Fitting a minibinder to a greasy surface on a bacterial acetyltransferase

A surface made mostly of leucine, valine and aromatic side chains offers a binder few partners for hydrogen bonds. Recognition depends largely on shape, and the problem is to cover the nonpolar groups without crowding them or burying an unpaired charge. The target here, a bacterial colanic acid biosynthesis acetyltransferase, presented such a surface on its N-terminal helices and the adjoining loop.

Target sequence: MRLVWRIVWLLAYRPSPKVFHGWRRLLLRGFGAKIAKDAYTHPSVKIWAPWNLEMGSLSCLGPDVDCYSVDRIVIAPRAVVSQYSFLCTATHDYRVASRPVVTSPIVIRERAWVAADAFIGPGVTIGEGAVVGARSSVYRDVEPWTIVAGNPARILKNYTHTADRESR

Starting binder, 78 residues: SKKEKLKEFQKKFAKHFKDYLKGDIDPEEFVLALLQLIANVFGFKEEAAKFEALLDNGGTAEEVAELLYDAMMKKLND

Predicted complex (target, then binder):
């Protein structure tokens, strides 16, 4: 199934015009992805395994995002993953001589924003409304409404829940 | 036109994809149907013989798919 998806990605998904949103969602769903009707994926997004991908309402994977879904990746509603970011669910256990693959899921919670060219490591949850600064490397969970940046990413700021402000 | 070719491709692809998902054709049959569909829709008759020769000489379906991708993108950009 992975080889067939690779060929379909190359010949049907990647060449699609940017405005063919429904076509890309159809392809992803056919390979088992759970994609909301208004979720967006750019044609250049690499998706390792659509059957491990879930995208909520108004969520977005920007250009050249590497959606490395060897394990589950969940992009919750209104969450945005900006261009060139790498959602990396897999690594190798360096403590074992054969260096076997180990995987852990990634969850990007509601309204979270992963800015450009960020790395998100295996098993990381990005909390609701959290912001990962551009070119950051995140190896640990990020609390809701928290801004992190750097390599390794560190807390820059916490901010008040802004639900009431959004209604204005 | 490019838009008409893409729509024709999408319609015929969807039929083969449905057959594959139902298990009516296996992965190899589906990949071959996809390669032939692209060659027919985009008019790659001379390239099709080249791609078949590559497969006969031990090339992989992925290698053929990359060559078809390049040819298709060249034609779509004209």
């Amino acid at each position: 199934m992975r080889l067939v998806w690779r060929i379909v990605w190359l010949l049907a998904y990647r060449p699609s015009p940017k405005v063919f949103h429904g076509w890309r969602r159809l392809l992803l769903r056919g390979f088992g992805a759970k994609i909301a009707k208004d979720a967006y994926t750019h044609p250049s997004v690499k998706i390792w395994a659509p059957w491990n991908l879930e995208m909520g309402s108004l969520s977005c994977l920007g250009p050249d995002v590497d959606c490395y879904s060897v394990d589950r990746i969940v992009i919750a509603p209104r969450a945005v993953v900006s261009q060139y970011s790498f959602l990396c669910t897999a690594t190798h256990d360096y403590r074992v001589a054969s260096r076997p693959v180990v995987t852990s899921p990634i969850v990007i919670r509601e309204r979270a924003w992963v800015a450009a060219d960020a790395f998100i490591g295996p098993g990381v949850t990005i909390g609701e409304g959290a912001v990962v600064g551009a070119r950051s490397s995140v190896y640990r969970d990020v609390e809701p409404w928290t801004i992190v940046a750097g390599n390794p990413a560190r807390i820059l700021k916490n901010y008040t829940h802004t639900a009431d402000r959004e209604s204005r | 036109s490019k838009k008409e070719k893409l729509k024709e491709f999408q319609k015929k692809f969807a039929k083969h994809f449905k057959d594959y998902l139902k298990g009516d054709i296996d992965p190899e049959e589906f990949v071959l149907a996809l390669l032939q569909l692209i060659a027919n829709v985009f008019g790659f008759k001379e390239e099709a013989a080249k791609f078949e020769a590559l497969l006969d000489n031990g090339g992989t379906a992925e290698e053929v798919a990359e060559l078809l991708y390049d040819a298709m993108m060249k034609k779509l950009n004209d």

All structures and outcomes were computed, with each effect judged from a predicted interface and none measured.

Binder helix 1 lay across target V4, V8, A12, P17, F20, W23, L27, G30 and F31. Helix 2 met target V4, I7, V8 and L11, while helix 4 reached from target R6 to P15. Each mutant was compared with the parent sequence, meaning the best design up to that point.

The predicted effect of I38T, in helix 2, was much stronger binding. Isoleucine had packed against target L11, whereas the smaller, more polar threonine only grazed it. Meanwhile, binder L34 gained contact with target I7 and V8, and binder E62 with target L3. Removing bulk may have let the neighbouring residues settle closer. I38T entered the parent sequence.

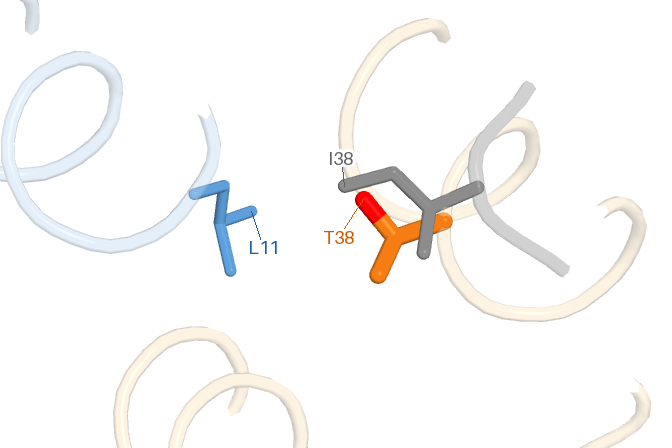
Binder mutation I38T beside target L11, with the old side chain gray, the new one orange and target residues blue. Only one of the repeated predictions is pictured each time, with dashes for its possible hydrogen bonds; the text counts only contacts that most of the models share.

The K3L mutant, modelled with the target, was seemingly a stronger binder. Lysine near the start of helix 1 had made no lasting contact, but leucine rested on target F20. A nonpolar side chain against an aromatic ring plausibly extended the buried surface, and K3L was kept.

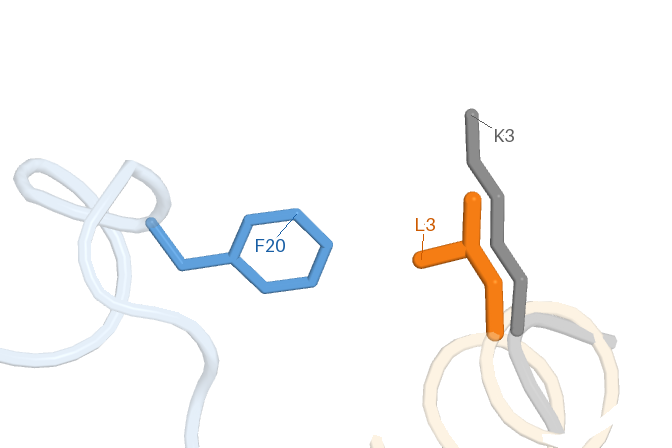
Binder mutation K3L with target F20.

With A65F and Y69M in helix 4, the binder was expected to bind far less strongly. In the parent sequence, A65 had touched target I7 and L11, and Y69 had lain against target L10 and R14. The mutant could not be placed reliably, so its contacts were unknown. Phenylalanine may have overfilled a space suited to alanine, although the two mutations could not be separated. Both were dropped.

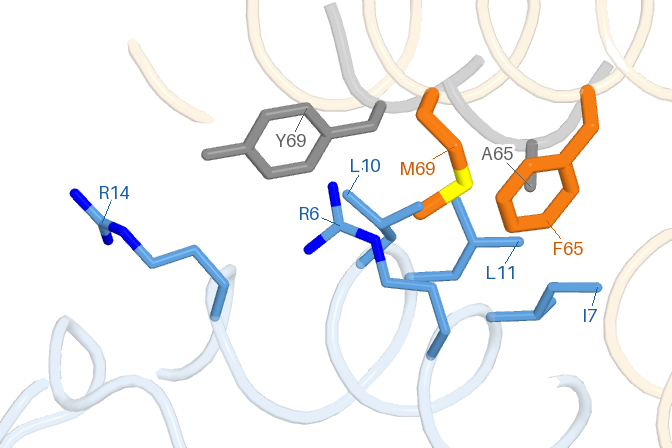
Binder mutations A65F and Y69M, overlaid on the parent's pose, with target R6, I7, L10, L11 and R14.

The predicted effect of Y20M, in helix 1, was weaker binding. Tyrosine had packed against target V4 and F31, while methionine held no persistent contact. Binder F17 also lost target L27 and binder L21 lost target G30, though binder Y69 gained target P15. A flexible chain apparently could not replace the broad ring that steadied this end of the helix. Y20 stayed.

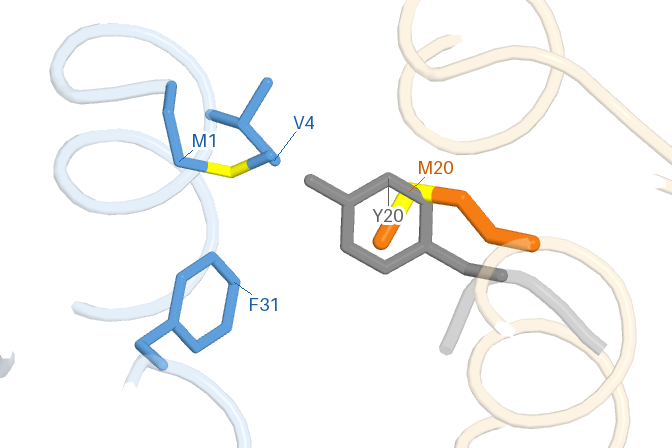
Binder mutation Y20M with target M1, V4 and F31.

The mutant carrying L6M and L35F appeared in the model to bind more tightly. In helix 1, methionine kept leucine's contact with target P17 and also reached P15. In helix 2, phenylalanine packed against target I7 and L11, where leucine had only brushed L11. Binder L34 lost target I7 and binder E62 lost target L3. Either longer reach or the larger ring could have supplied the gain, and both mutations were carried forward.

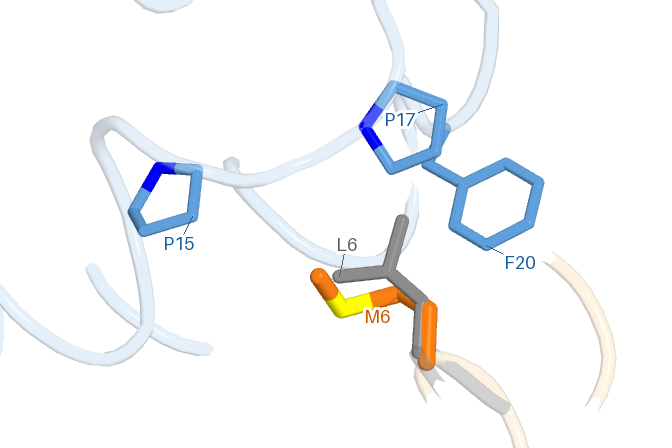
Binder mutation L6M with target P15, P17 and F20.

Given V31E and Y69D, the binder was predicted to hold the target far more weakly. Binder V31 had packed on target I7, and binder Y69 on target L10, R14 and P15. No trustworthy pose emerged for the mutant. Carboxylates are costly to strip of water, so placing them against largely nonpolar partners was a plausible cause, though either could have been responsible. Neither was retained.

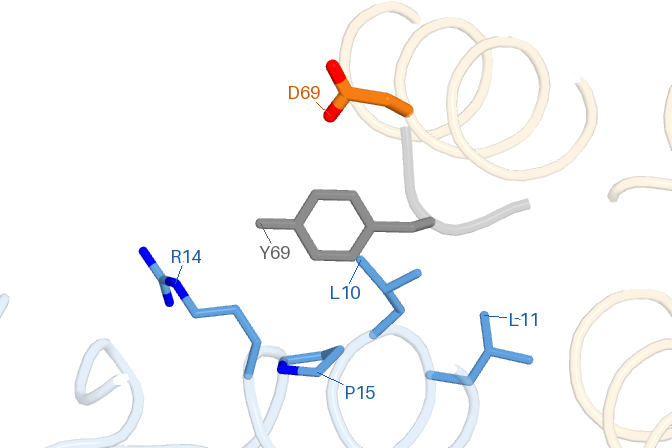
Binder mutation Y69D, overlaid on the parent's pose, with target L10, L11, R14 and P15.

The expected effect of A14L with A61F was stronger binding. Alanine at position 14 in helix 1 had made no stable contact, whereas leucine reached target W23 and L26. Position 61 in helix 4 only skimmed target I7 with either side chain. The contacts pointed to the leucine, but it was not tested alone. Both joined the parent sequence.

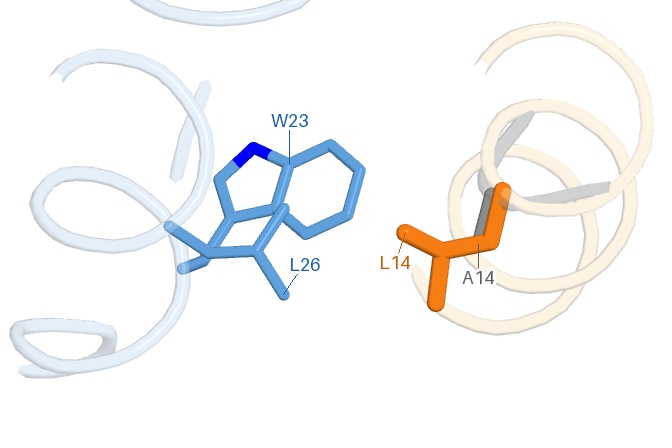
Binder mutation A14L with target W23 and L26.

The D70N mutant was, by the model, about the same as a binder. Neither side chain at this helix 4 position engaged the target, so removing the charge presumably mattered little. The parent sequence stood.

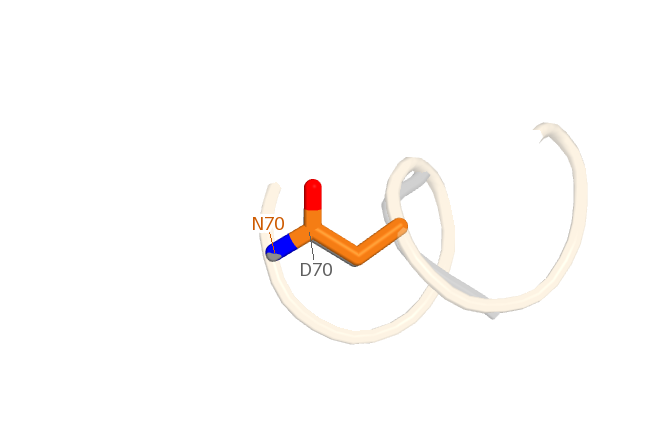
Binder mutation D70N, with no target residue near enough to be drawn.

With F9Y and Q10N in helix 1, the binder was expected to bind about as strongly as before. Tyrosine kept phenylalanine's packing on target L11 and formed a hydrogen bond to its backbone, but lost target A12. The shorter asparagine kept target W23 and lost F20. Binder L3 gained target P17, and binder K7 gained target F20. Gains and losses may have cancelled, and the pair was set aside.

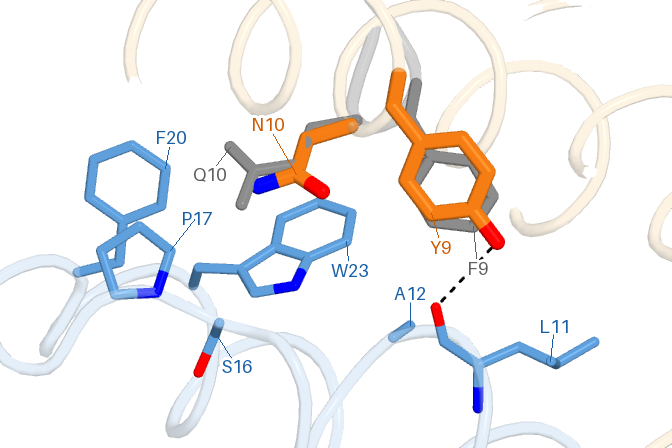
Binder mutations Q10N and F9Y with target L11, A12, S16, P17, F20 and W23.

The computed effect of V31T with Y69Q was that binding became neither stronger nor weaker. Threonine, shaped like valine, still packed on target I7. Glutamine gave up target R14 but packed on target L10 and hydrogen bonded to its backbone. Nearby contacts with target V4 and L10 appeared, while binder F17 lost target L27 and binder F35 lost target I7. Neutral polar groups thus seemed tolerable where the acidic pair had not been. Neither mutation was adopted.

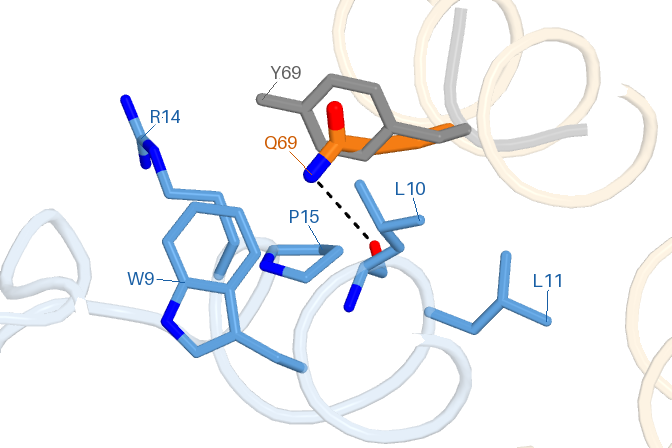
Binder mutation Y69Q with target W9, L10, L11, R14 and P15.

The mutant with P27D and V31I, both in helix 2, seemed no different in modelled binding. Aspartate packed against target V4, which proline had scarcely reached, and isoleucine added target L3 and V4 to valine's contact with I7. The extra contacts did not explain the unchanged outcome, and the parent sequence was kept.

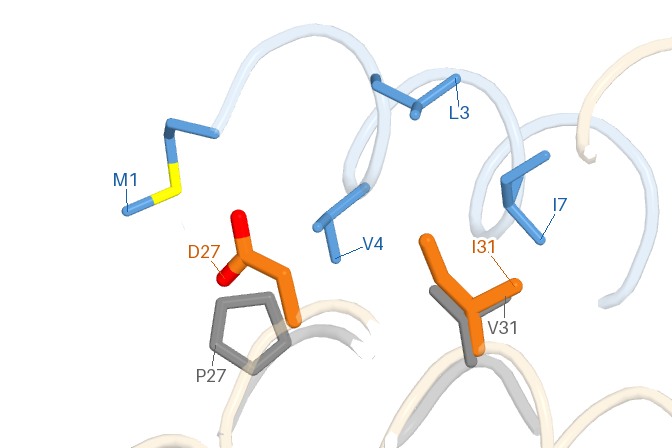
Binder mutations V31I and P27D with target M1, L3, V4 and I7.

Carrying Q10L and L14H, the binder was predicted to bind less strongly. Leucine at position 10 kept target F20 and W23 and added A12, while binder K7 gained target F20. Histidine at position 14 still met target W23 and L26. Its polar ring may have suited that patch less well than leucine, but Q10L could also have contributed. Both were discarded.

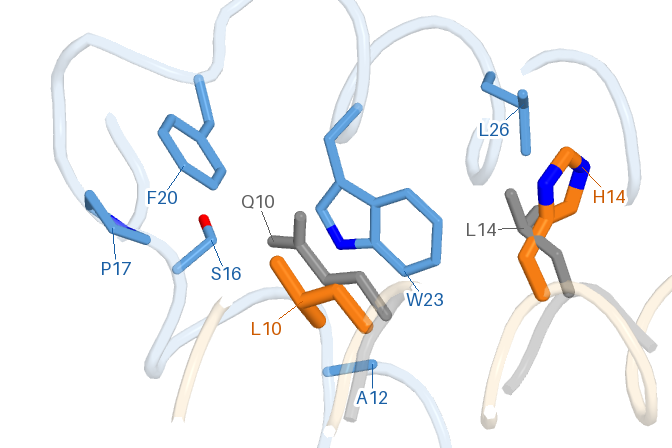
Binder mutations Q10L and L14H with target A12, S16, P17, F20, W23 and L26.

The predicted effect of L32F with V41T was little change in binding. Both helix 2 positions lacked sustained target contact before and after, and a new contact between binder L76 and target P15 brought no evident benefit. The pair was not kept.

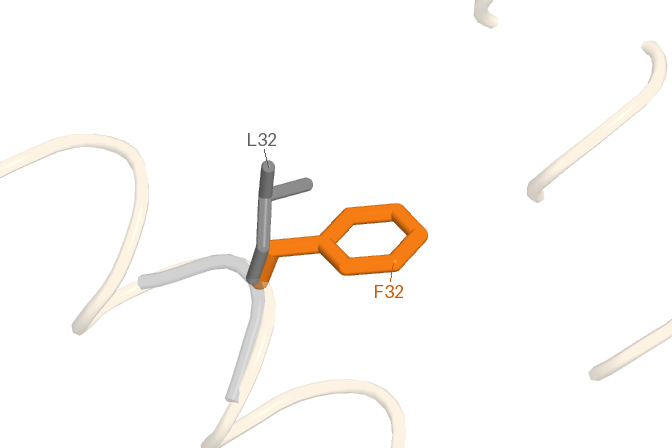
Binder mutation L32F, with no target residue within drawing range.

The Y20F mutant, modelled in the complex, appeared to bind about as well as its parent. Phenylalanine retained target V4 and F31 and added M1, and binder L76 gained target P15. Together with Y20M, this suggested that the ring mattered and the hydroxyl was dispensable. Tyrosine remained.

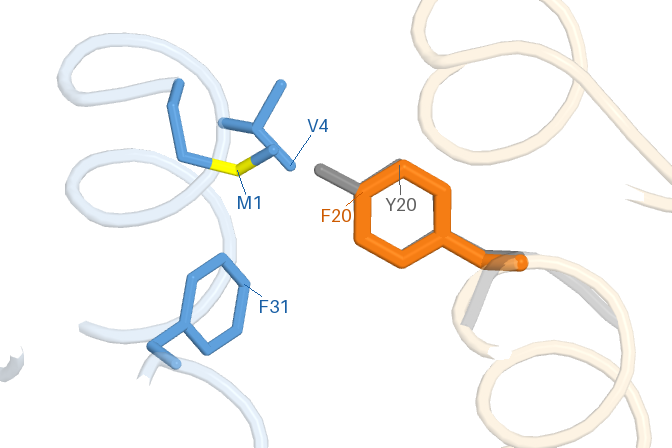
Binder mutation Y20F with target M1, V4 and F31.

With F17L and F30L, the binder was expected to bind more weakly. In helix 1, F17 had spanned target L26, L27, G30 and F31, but leucine reached only F31. In helix 2, F30 had packed on target V4 and V8, but leucine merely grazed V4. Binder F13 lost target L27 and binder Y20 lost target V4, despite scattered gains elsewhere. The smaller side chains probably left the interface underfilled, though their separate effects were unknown. Both were rejected.

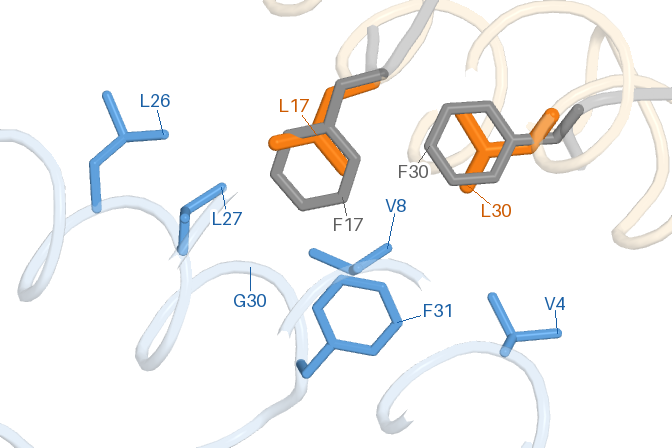
Binder mutations F17L and F30L with target V4, V8, L26, L27, G30 and F31.

The best design overall combined K3L, L6M, A14L, L35F, I38T and A61F. Its interface was modelled with confidence, and it was predicted to bind much more strongly than the starting binder.

Final sequence: SKLEKMKEFQKKFLKHFKDYLKGDIDPEEFVLALFQLTANVFGFKEEAAKFEALLDNGGTFEEVAELLYDAMMKKLND

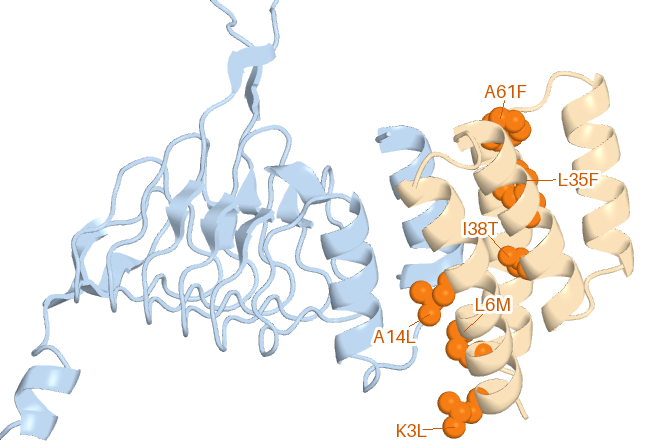
The whole final complex, with the target pale blue, the binder pale orange and the side chains changed from the start as orange spheres.

For this target, the predictions favored broad nonpolar coverage. They favored an aromatic ring at binder position 20 against target V4 and F31, and retaining the phenylalanines at 17 and 30. Leucine at binder position 3 suited target F20. With less certain individual credit, methionine at 6 suited the target's loop prolines, leucine at 14 suited target W23 and L26, and phenylalanine at 35 suited target I7 and L11. Binder F13 against target V8, A12, W23 and L27, and the salt bridges from binder E62 and E66 to target R6, persisted in the final model but were never mutated.

The predictions also favored restraint near target L11, with threonine over isoleucine at binder position 38 and, tentatively, a small residue at 65. They argued against paired acids at binder positions 31 and 69, although neutral polar residues were tolerated there, and against replacing the rings at 17, 20 and 30 with nonaromatic chains. Added contacts or hydrogen bonds did not by themselves ensure stronger predicted binding.